Scientist: How does a nanobody grip a surface where oily side chains lie among acidic ones? Our target is a carrier domain-containing protein from Cytophagales.

Target sequence: MITHKTNSLRQNIAQLIQQQKGIRTSRILTQSFEQLGFDLVDLIDIILAVEHKFEVTIPDEVPLNSVDDFVSFIKGEGAAAPLAVH

Starting nanobody: QVQLQESGGGLEQPGGSLRLSCATSGVSFNAPRMGWYRQAPGKQRELVATFDRYGRIKYADFVEGRFTISRDNAKNTVYLQMNGLRPEDTAVYYCHARSLSSETFRLVSYWGQGTQVTVSS

In silico complex, binder last:
Amino acid sequence: MITHKTNSLRQNIAQLIQQQKGIRTSRILTQSFEQLGFDLVDLIDIILAVEHKFEVTIPDEVPLNSVDDFVSFIKGEGAAAPLAVH
Amino acid sequence: QVQLQESGGGLEQPGGSLRLSCATSGVSFNAPRMGWYRQAPGKQRELVATFDRYGRIKYADFVEGRFTISRDNAKNTVYLQMNGLRPEDTAVYYCHARSLSSETFRLVSYWGQGTQVTVSS
Repeated sequence: MITHKTNSLRQNIAQLIQQQKGIRTSRILTQSFEQLGFDLVDLIDIILAVEHKFEVTIPDEVPLNSVDDFVSFIKGEGAAAPLAVH
Repeated sequence: QVQLQESGGGLEQPGGSLRLSCATSGVSFNAPRMGWYRQAPGKQRELVATFDRYGRIKYADFVEGRFTISRDNAKNTVYLQMNGLRPEDTAVYYCHARSLSSETFRLVSYWGQGTQVTVSS
């Protein structure tokens, strides 16, 4: 039922967002970024932090409304294709 | 409306120098990432140099310290100083900006039309 890789990745991203924004990980794991009150600058900072930590480049038009959207992108990048120059 | 306009390309000899400019409008210099890409005929567009809103700079390995990216916020201009030019640097050079759409909250790329750099032996 629970995948350890997905859960660990999800927790890591939530902790990264907590470090950026000071919001408890329990809220980050259960609410959308809109529900958390994040503005455009908040999202930019989170995107850059995620790209830096995971050494990825998020392509255009990827939905980024929650922690789970970041998880889905990173899992798909690792599962679907090798990390290429972006 | 976002606009990126490159200039400064041209014909140069190996070992020579060029400075590319990218005049920007409609994009904040706090945009997540801006930089330079290039595309030679028959090849894929590739990163040359980029900086993010925190000032972190990345160069492609082939740059080998020969190029320097910089910006002038007062002029809304991004530069690429190209020294030690080689024939393999021949390509169209594109200015690039990434921004987060306020409507969709998704990343969007903007490109200039490109400026040709030709290095003849």

Colleague: It must cover hydrocarbon without leaving buried charges unpaired. The structures and binding outcomes we discuss are computed, not measured. Numbering runs sequentially along each chain, not by an antibody scheme, and substitutions are always the binder's.

Scientist: If we make S101N+L107Y, do we lose affinity?

Colleague: Yes, predicted affinity falls sharply. In CDR3, S101 only grazes target L40, while L107 rests against target I47 and I58 and pairs backbones with E61. Tyrosine may be too bulky there, but the variant has no reliable pose to inspect.

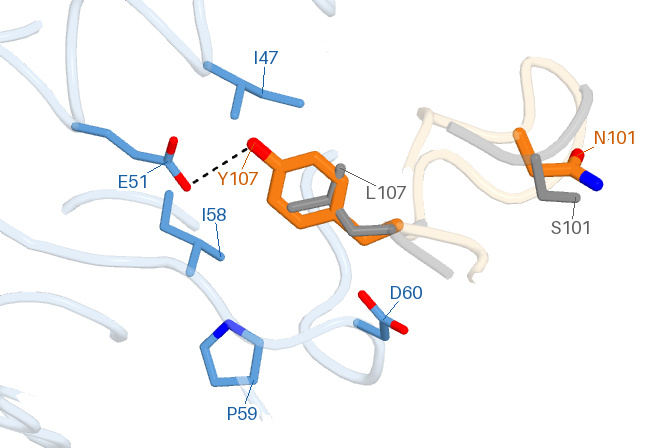
S101N+L107Y near target I47, I58 and D60, with old side chains gray, new ones orange and target residues blue. In every panel, a dashed line is a polar contact in that particular model; the text counts only contacts that most of the models share.

Scientist: Estimate whether P32L+Y54V+L107N improves, impairs, or maintains binding.

Colleague: Likely impairs it greatly, leaving placement uncertain. CDR1's P32 has no steady partner, but valine cannot keep the hydrogen bond from CDR2's Y54 to target D45, and asparagine makes 107 polar. Any of the three could contribute.

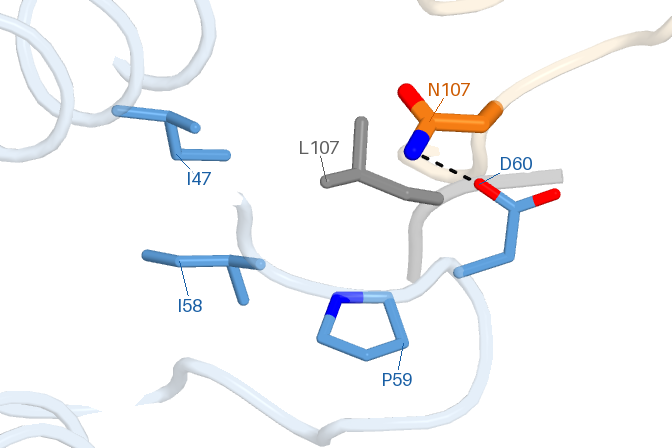
L107N beside target I47 and I58.

Scientist: Give a verdict on P32I+L100T: tighter, looser, or same binding?

Colleague: Much looser in prediction, with no settled pose. CDR3's L100 nestles among target L40, L43, I44 and I47. Smaller, more polar threonine may cover them poorly, though its effect isn't isolated.

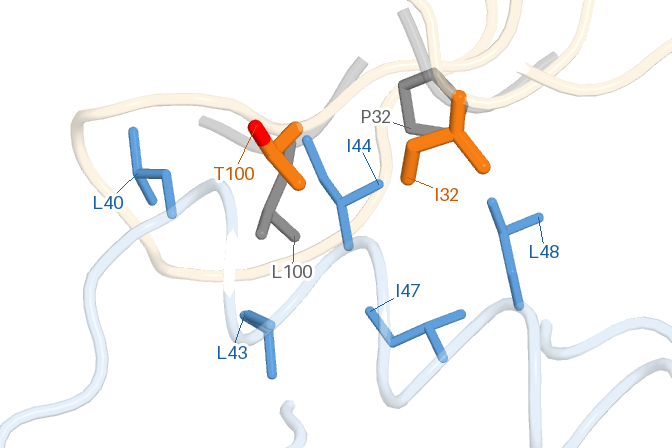
P32I+L100T near target L40, L43, I44 and I47.

Scientist: If we make R98Y+L107N, do we lose affinity?

Colleague: Yes, computed affinity drops steeply. CDR3's R98 forms salt bridges with target E51 and D60. The variant's placement is unclear, but it gives up both that charge and the hydrophobic L107.

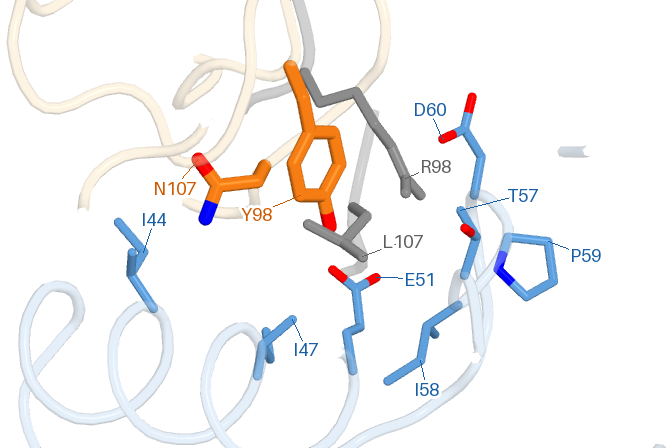
R98Y+L107N overlaid on the earlier pose, near target E51, I58 and D60.

Scientist: Estimate the effect of Y54M+L100K.

Colleague: Likely impairs binding severely, and no dependable pose emerges. Lysine would bring charge into the oily patch around target L43, while methionine lacks the hydroxyl Y54 offers target D45.

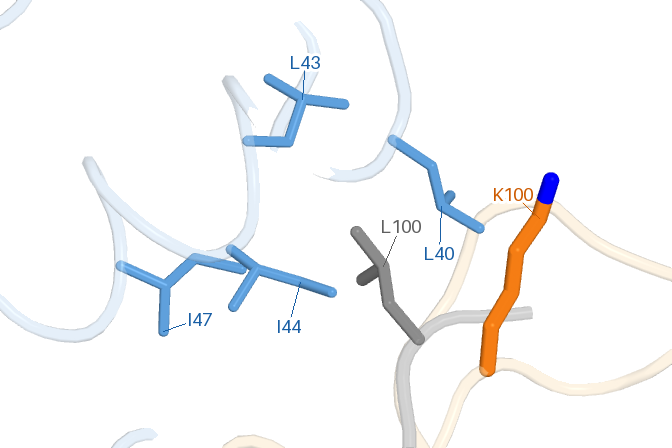
L100K overlaid on the earlier pose, near target L40, L43, I44 and I47.

Scientist: Your verdict on P32H+R106E?

Colleague: Far looser, as modelled. CDR3's R106 lies along target E61, V62 and P63. Glutamate could be repelled by that acidic stretch, though there is no trustworthy pose to check.

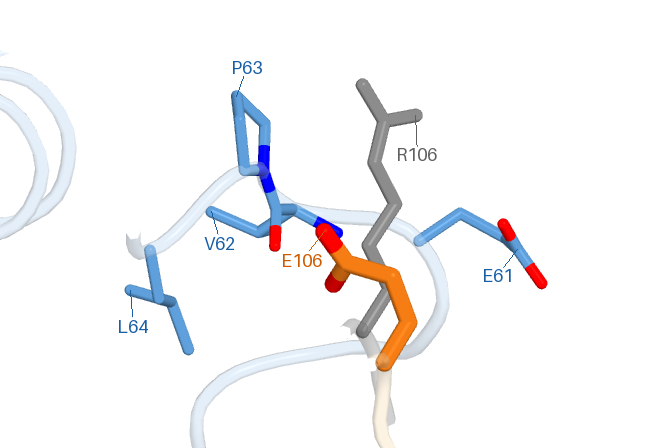
R106E overlaid on the earlier pose, beside target E61, V62 and P63.

Scientist: If we make P32H+F105Y+R106Q, do we lose affinity?

Colleague: No, we gain predicted affinity, and this becomes the running best. Unlike proline, H32 reaches target I47 and L48 and hydrogen-bonds to E51. In CDR3, F105 touches target L40 and L43, whereas Y105 meets L43 and N65 and pairs backbones with L64. Q106 keeps arginine's contacts. Elsewhere, binder R53 gains target I44, and R98 loses its bridge to target E51. The credit can't be divided.

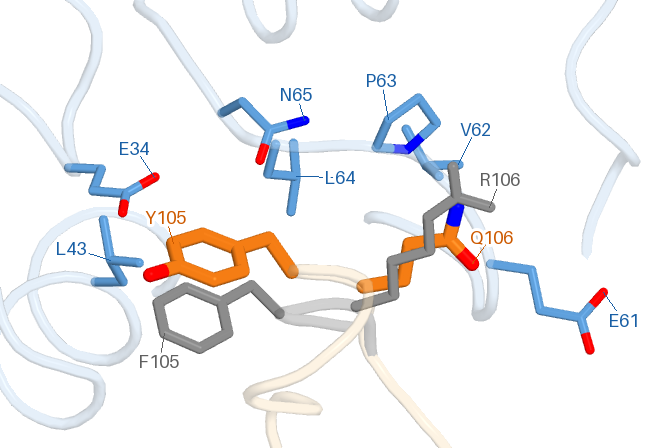
F105Y+R106Q near target L43, E61, P63, L64 and N65.

Scientist: From that design, estimate the effect of H32Q+L100S.

Colleague: Likely impairs binding greatly, with no clear placement. The ring of H32 goes, and serine is probably too small and polar to replace L100 against target L40, L43 and I44.

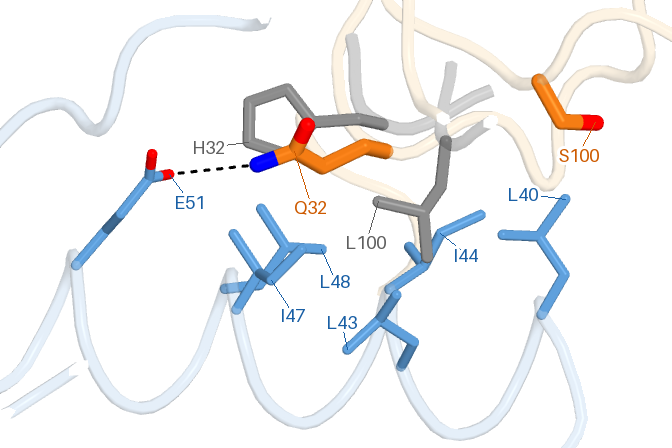
H32Q+L100S near target L40, L43, I47 and E51.

Scientist: Give a verdict on H32D+R98W+S102M.

Colleague: Much looser, by prediction. Aspartate would face target E51, tryptophan cannot form a salt bridge with target D60, and methionine enlarges CDR3's S102 beside target L40. With the pose unresolved, each remains a suspect.

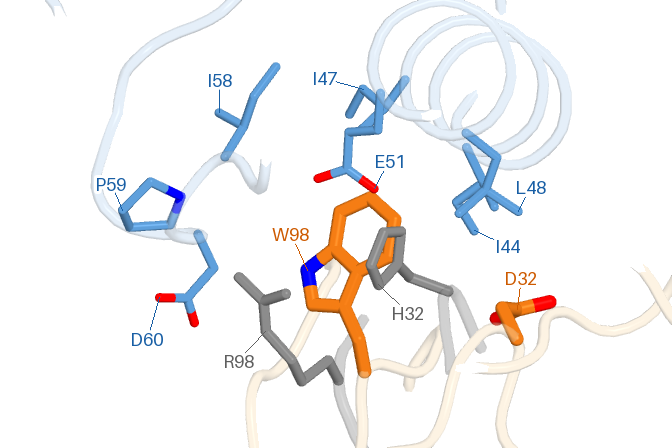
H32D+R98W near target I47, E51 and D60.

Scientist: Does S102G+Y105D cost us affinity?

Colleague: Yes, expected affinity falls a long way, and the pose is uncertain. Glycine removes the side chain beside target L40. Aspartate replaces the ring against target L43 with a charge, probably unwelcome on this acidic protein.

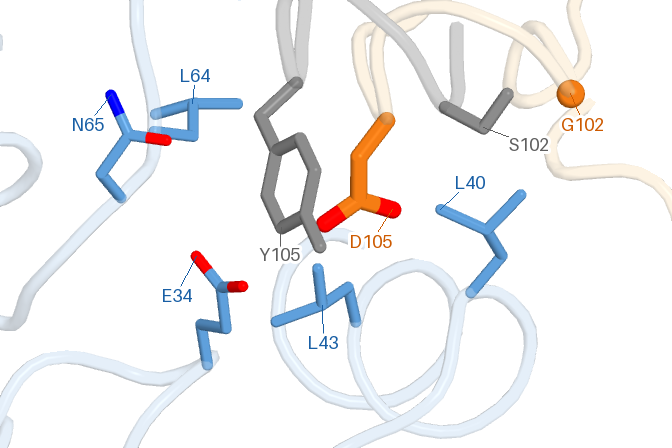
S102G+Y105D overlaid on the earlier pose, near target L40, L43 and N65.

Scientist: Estimate whether R98K+Q106R improves, impairs, or maintains binding.

Colleague: Likely improves, and both substitutions carry forward. K98 keeps the salt bridge to target D60 and the hydrogen bond to the target's I58 backbone, while R106 touches the same residues as glutamine. Binder Y105 gains target E34, and L107 gains target L64. Added positive charge may help, but the unchanged contacts at the substituted positions don't explain the gain.

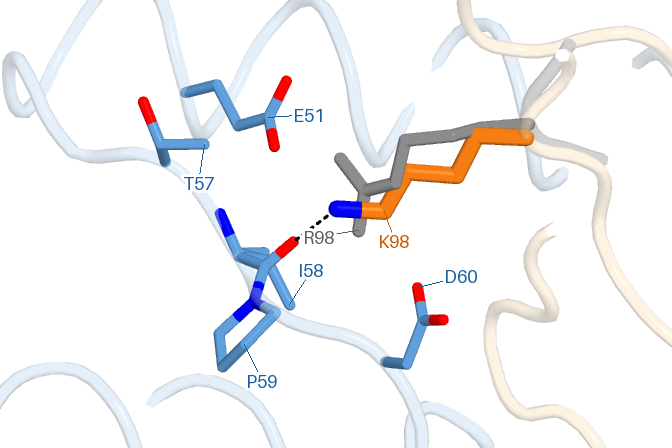
R98K near target E51, I58 and D60.

Scientist: Tighter, looser, or the same with Y54R+K98F?

Colleague: Far looser in the prediction, without a credible pose. Phenylalanine cannot make lysine's polar bonds, and arginine may fit against target L48 less well than Y54 does.

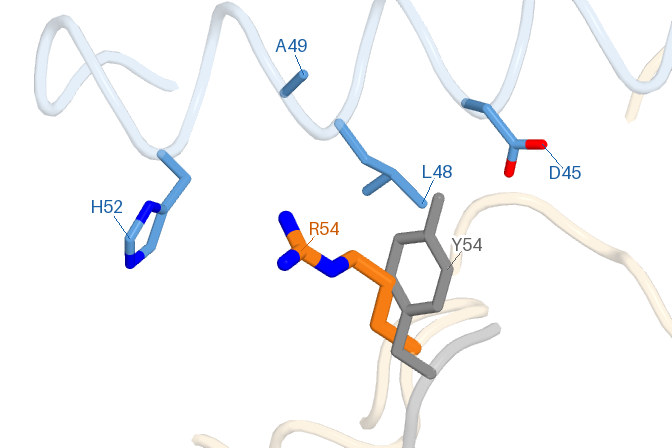
Y54R overlaid on the earlier pose, near target D45, L48 and H52.

Scientist: If we make N30G+L107T, do we lose affinity?

Colleague: Yes, modelled affinity falls sharply. CDR1's position 30 only brushes target I44 either way. T107 keeps the backbone pairing and adds hydrogen bonds to the target backbone at P59 and E61, but loses leucine's packing against target I47, I58 and L64. Those bonds apparently cannot replace hydrophobic contact, although glycine may also contribute.

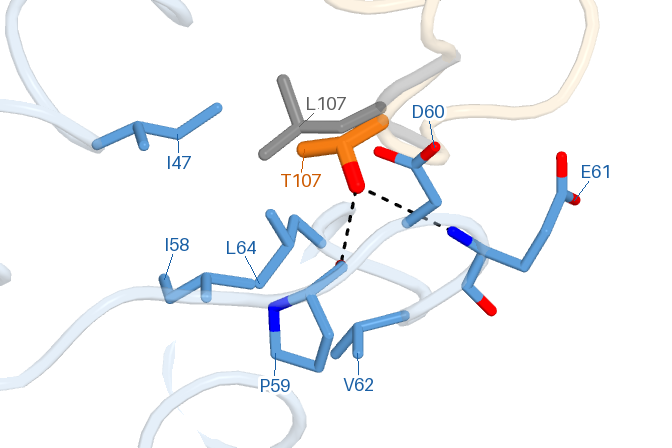
L107T among target I47, I58, P59, E61 and L64.

Scientist: Estimate the effect of H32L+S102V.

Colleague: Likely improves binding, giving a new running best. L32 gives up histidine's hydrogen bond to target E51 but adds target I44 to I47 and L48. V102 meets target L40, as serine does. Both put hydrocarbon against hydrocarbon, a plausible reason for the gain.

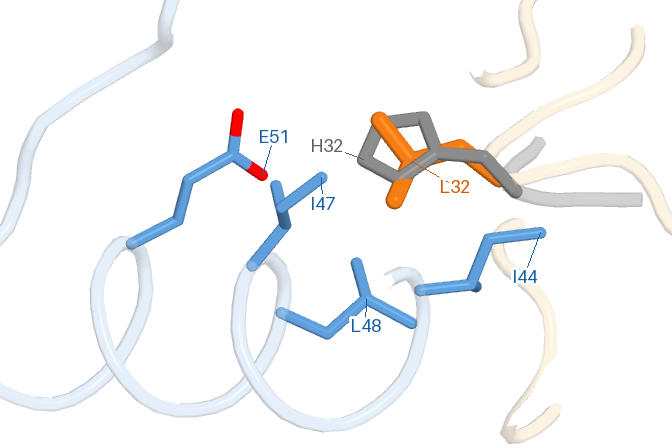
H32L near target I44, I47, L48 and E51.

Scientist: Your verdict on A31L+L32H?

Colleague: Looser, as computed. CDR1's position 31 merely skims target I44 either way, and H32 trades that target residue for E51 again. Binder Y54 and L100 gain some packing, but R53 and K98 lose their salt bridges to target D45 and D60, which may outweigh it.

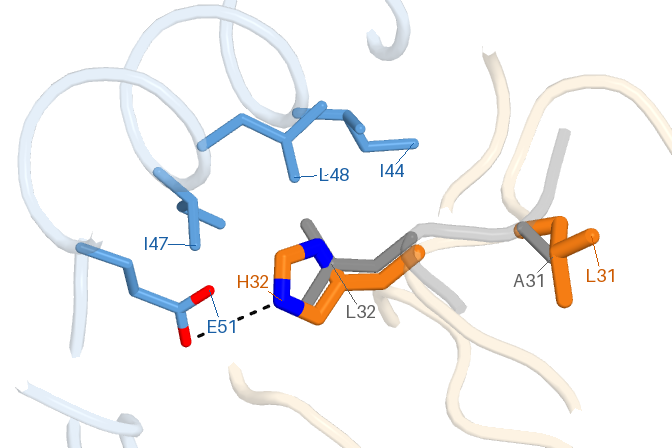
A31L+L32H near target I44, I47, L48 and E51.

Scientist: Do we lose affinity with N30G+Y54N+S109I?

Colleague: Yes, predicted affinity falls. Glycine loses the contact N30 now makes with target V41. N54 keeps target L48 but not the bond to D45. In CDR3, I109 only leans on target D60, where serine hydrogen-bonds, and binder K98 loses its salt bridge too. The acids seem less well satisfied.

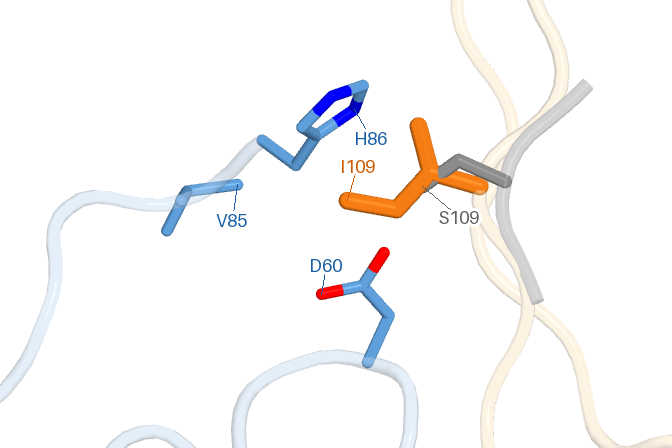
S109I near target D60, V85 and H86.

Scientist: Estimate the effect of N30M+D52R.

Colleague: Likely impairs binding greatly. M30 still touches target V41. CDR2's position 52 shifts from grazing target L48 to grazing H86, and binder Y54 comes off target L48. Arginine may disturb the loop, but these contacts hardly explain so large a loss.

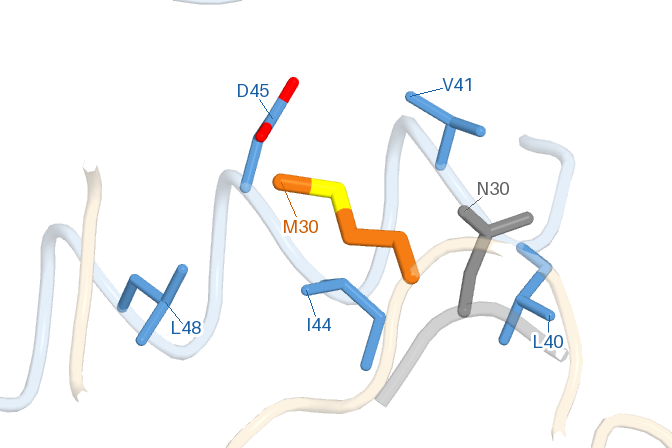
N30M near target L40, V41 and I44.

Scientist: Give a verdict on H96L+Y105H.

Colleague: Looser, in prediction. Position 96, at the base of CDR3, has no steady target contact either way. H105 just skims target L43, losing tyrosine's packing and its backbone pairing with target L64. Binder L107 also loses L64, though L100 gains target I44. The smaller ring may anchor the loop less well.

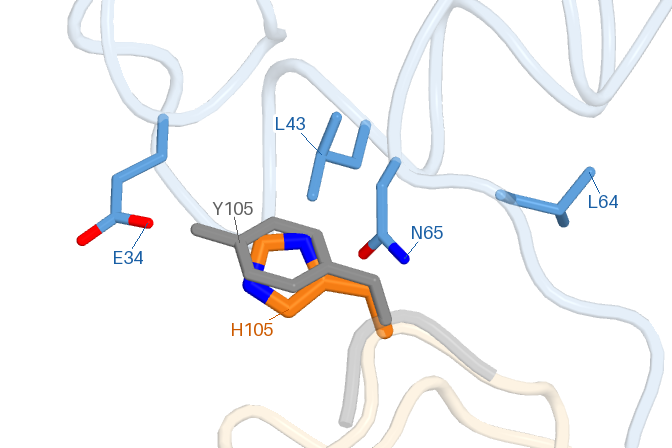
Y105H near target E34, L43, L64 and N65.

Scientist: Which design is best across the trials?

Colleague: The one carrying P32L+R98K+S102V+F105Y. It has a confidently modelled interface and is predicted to bind far better than the start.

Final sequence: QVQLQESGGGLEQPGGSLRLSCATSGVSFNALRMGWYRQAPGKQRELVATFDRYGRIKYADFVEGRFTISRDNAKNTVYLQMNGLRPEDTAVYYCHAKSLSVETYRLVSYWGQGTQVTVSS

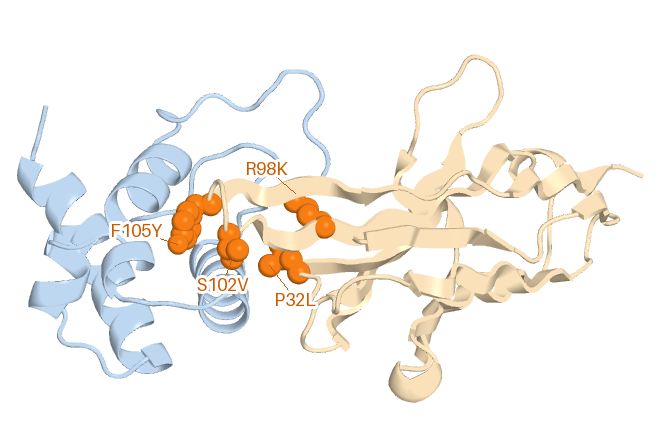
The final complex, with the target pale blue, the binder pale orange and side chains that differ from the start as orange spheres.

Scientist: So what does this target want from a binder?

Colleague: The predictions favor an aliphatic center: binder L32 on target I44, I47 and L48, binder L100 and V102 around target L40, and binder L107 on target I58 and L64. They favor a large aromatic at 105, with Y105 and L107 pairing backbones with target L64 and E61.

Around that center, they favor partners for the acids: binder R33 for target E51, binder R53 and Y54 for target D45, and binder K98 and S109 for target D60, with R106 alongside target E61.

Since substitutions come in groups, single-position lessons are inferences. Still, the predictions argue against polar residues at binder 100 or 107, aromatics at 98, acids at 32, 105 or 106, and giving up the hydrogen bonds at 54 and 109.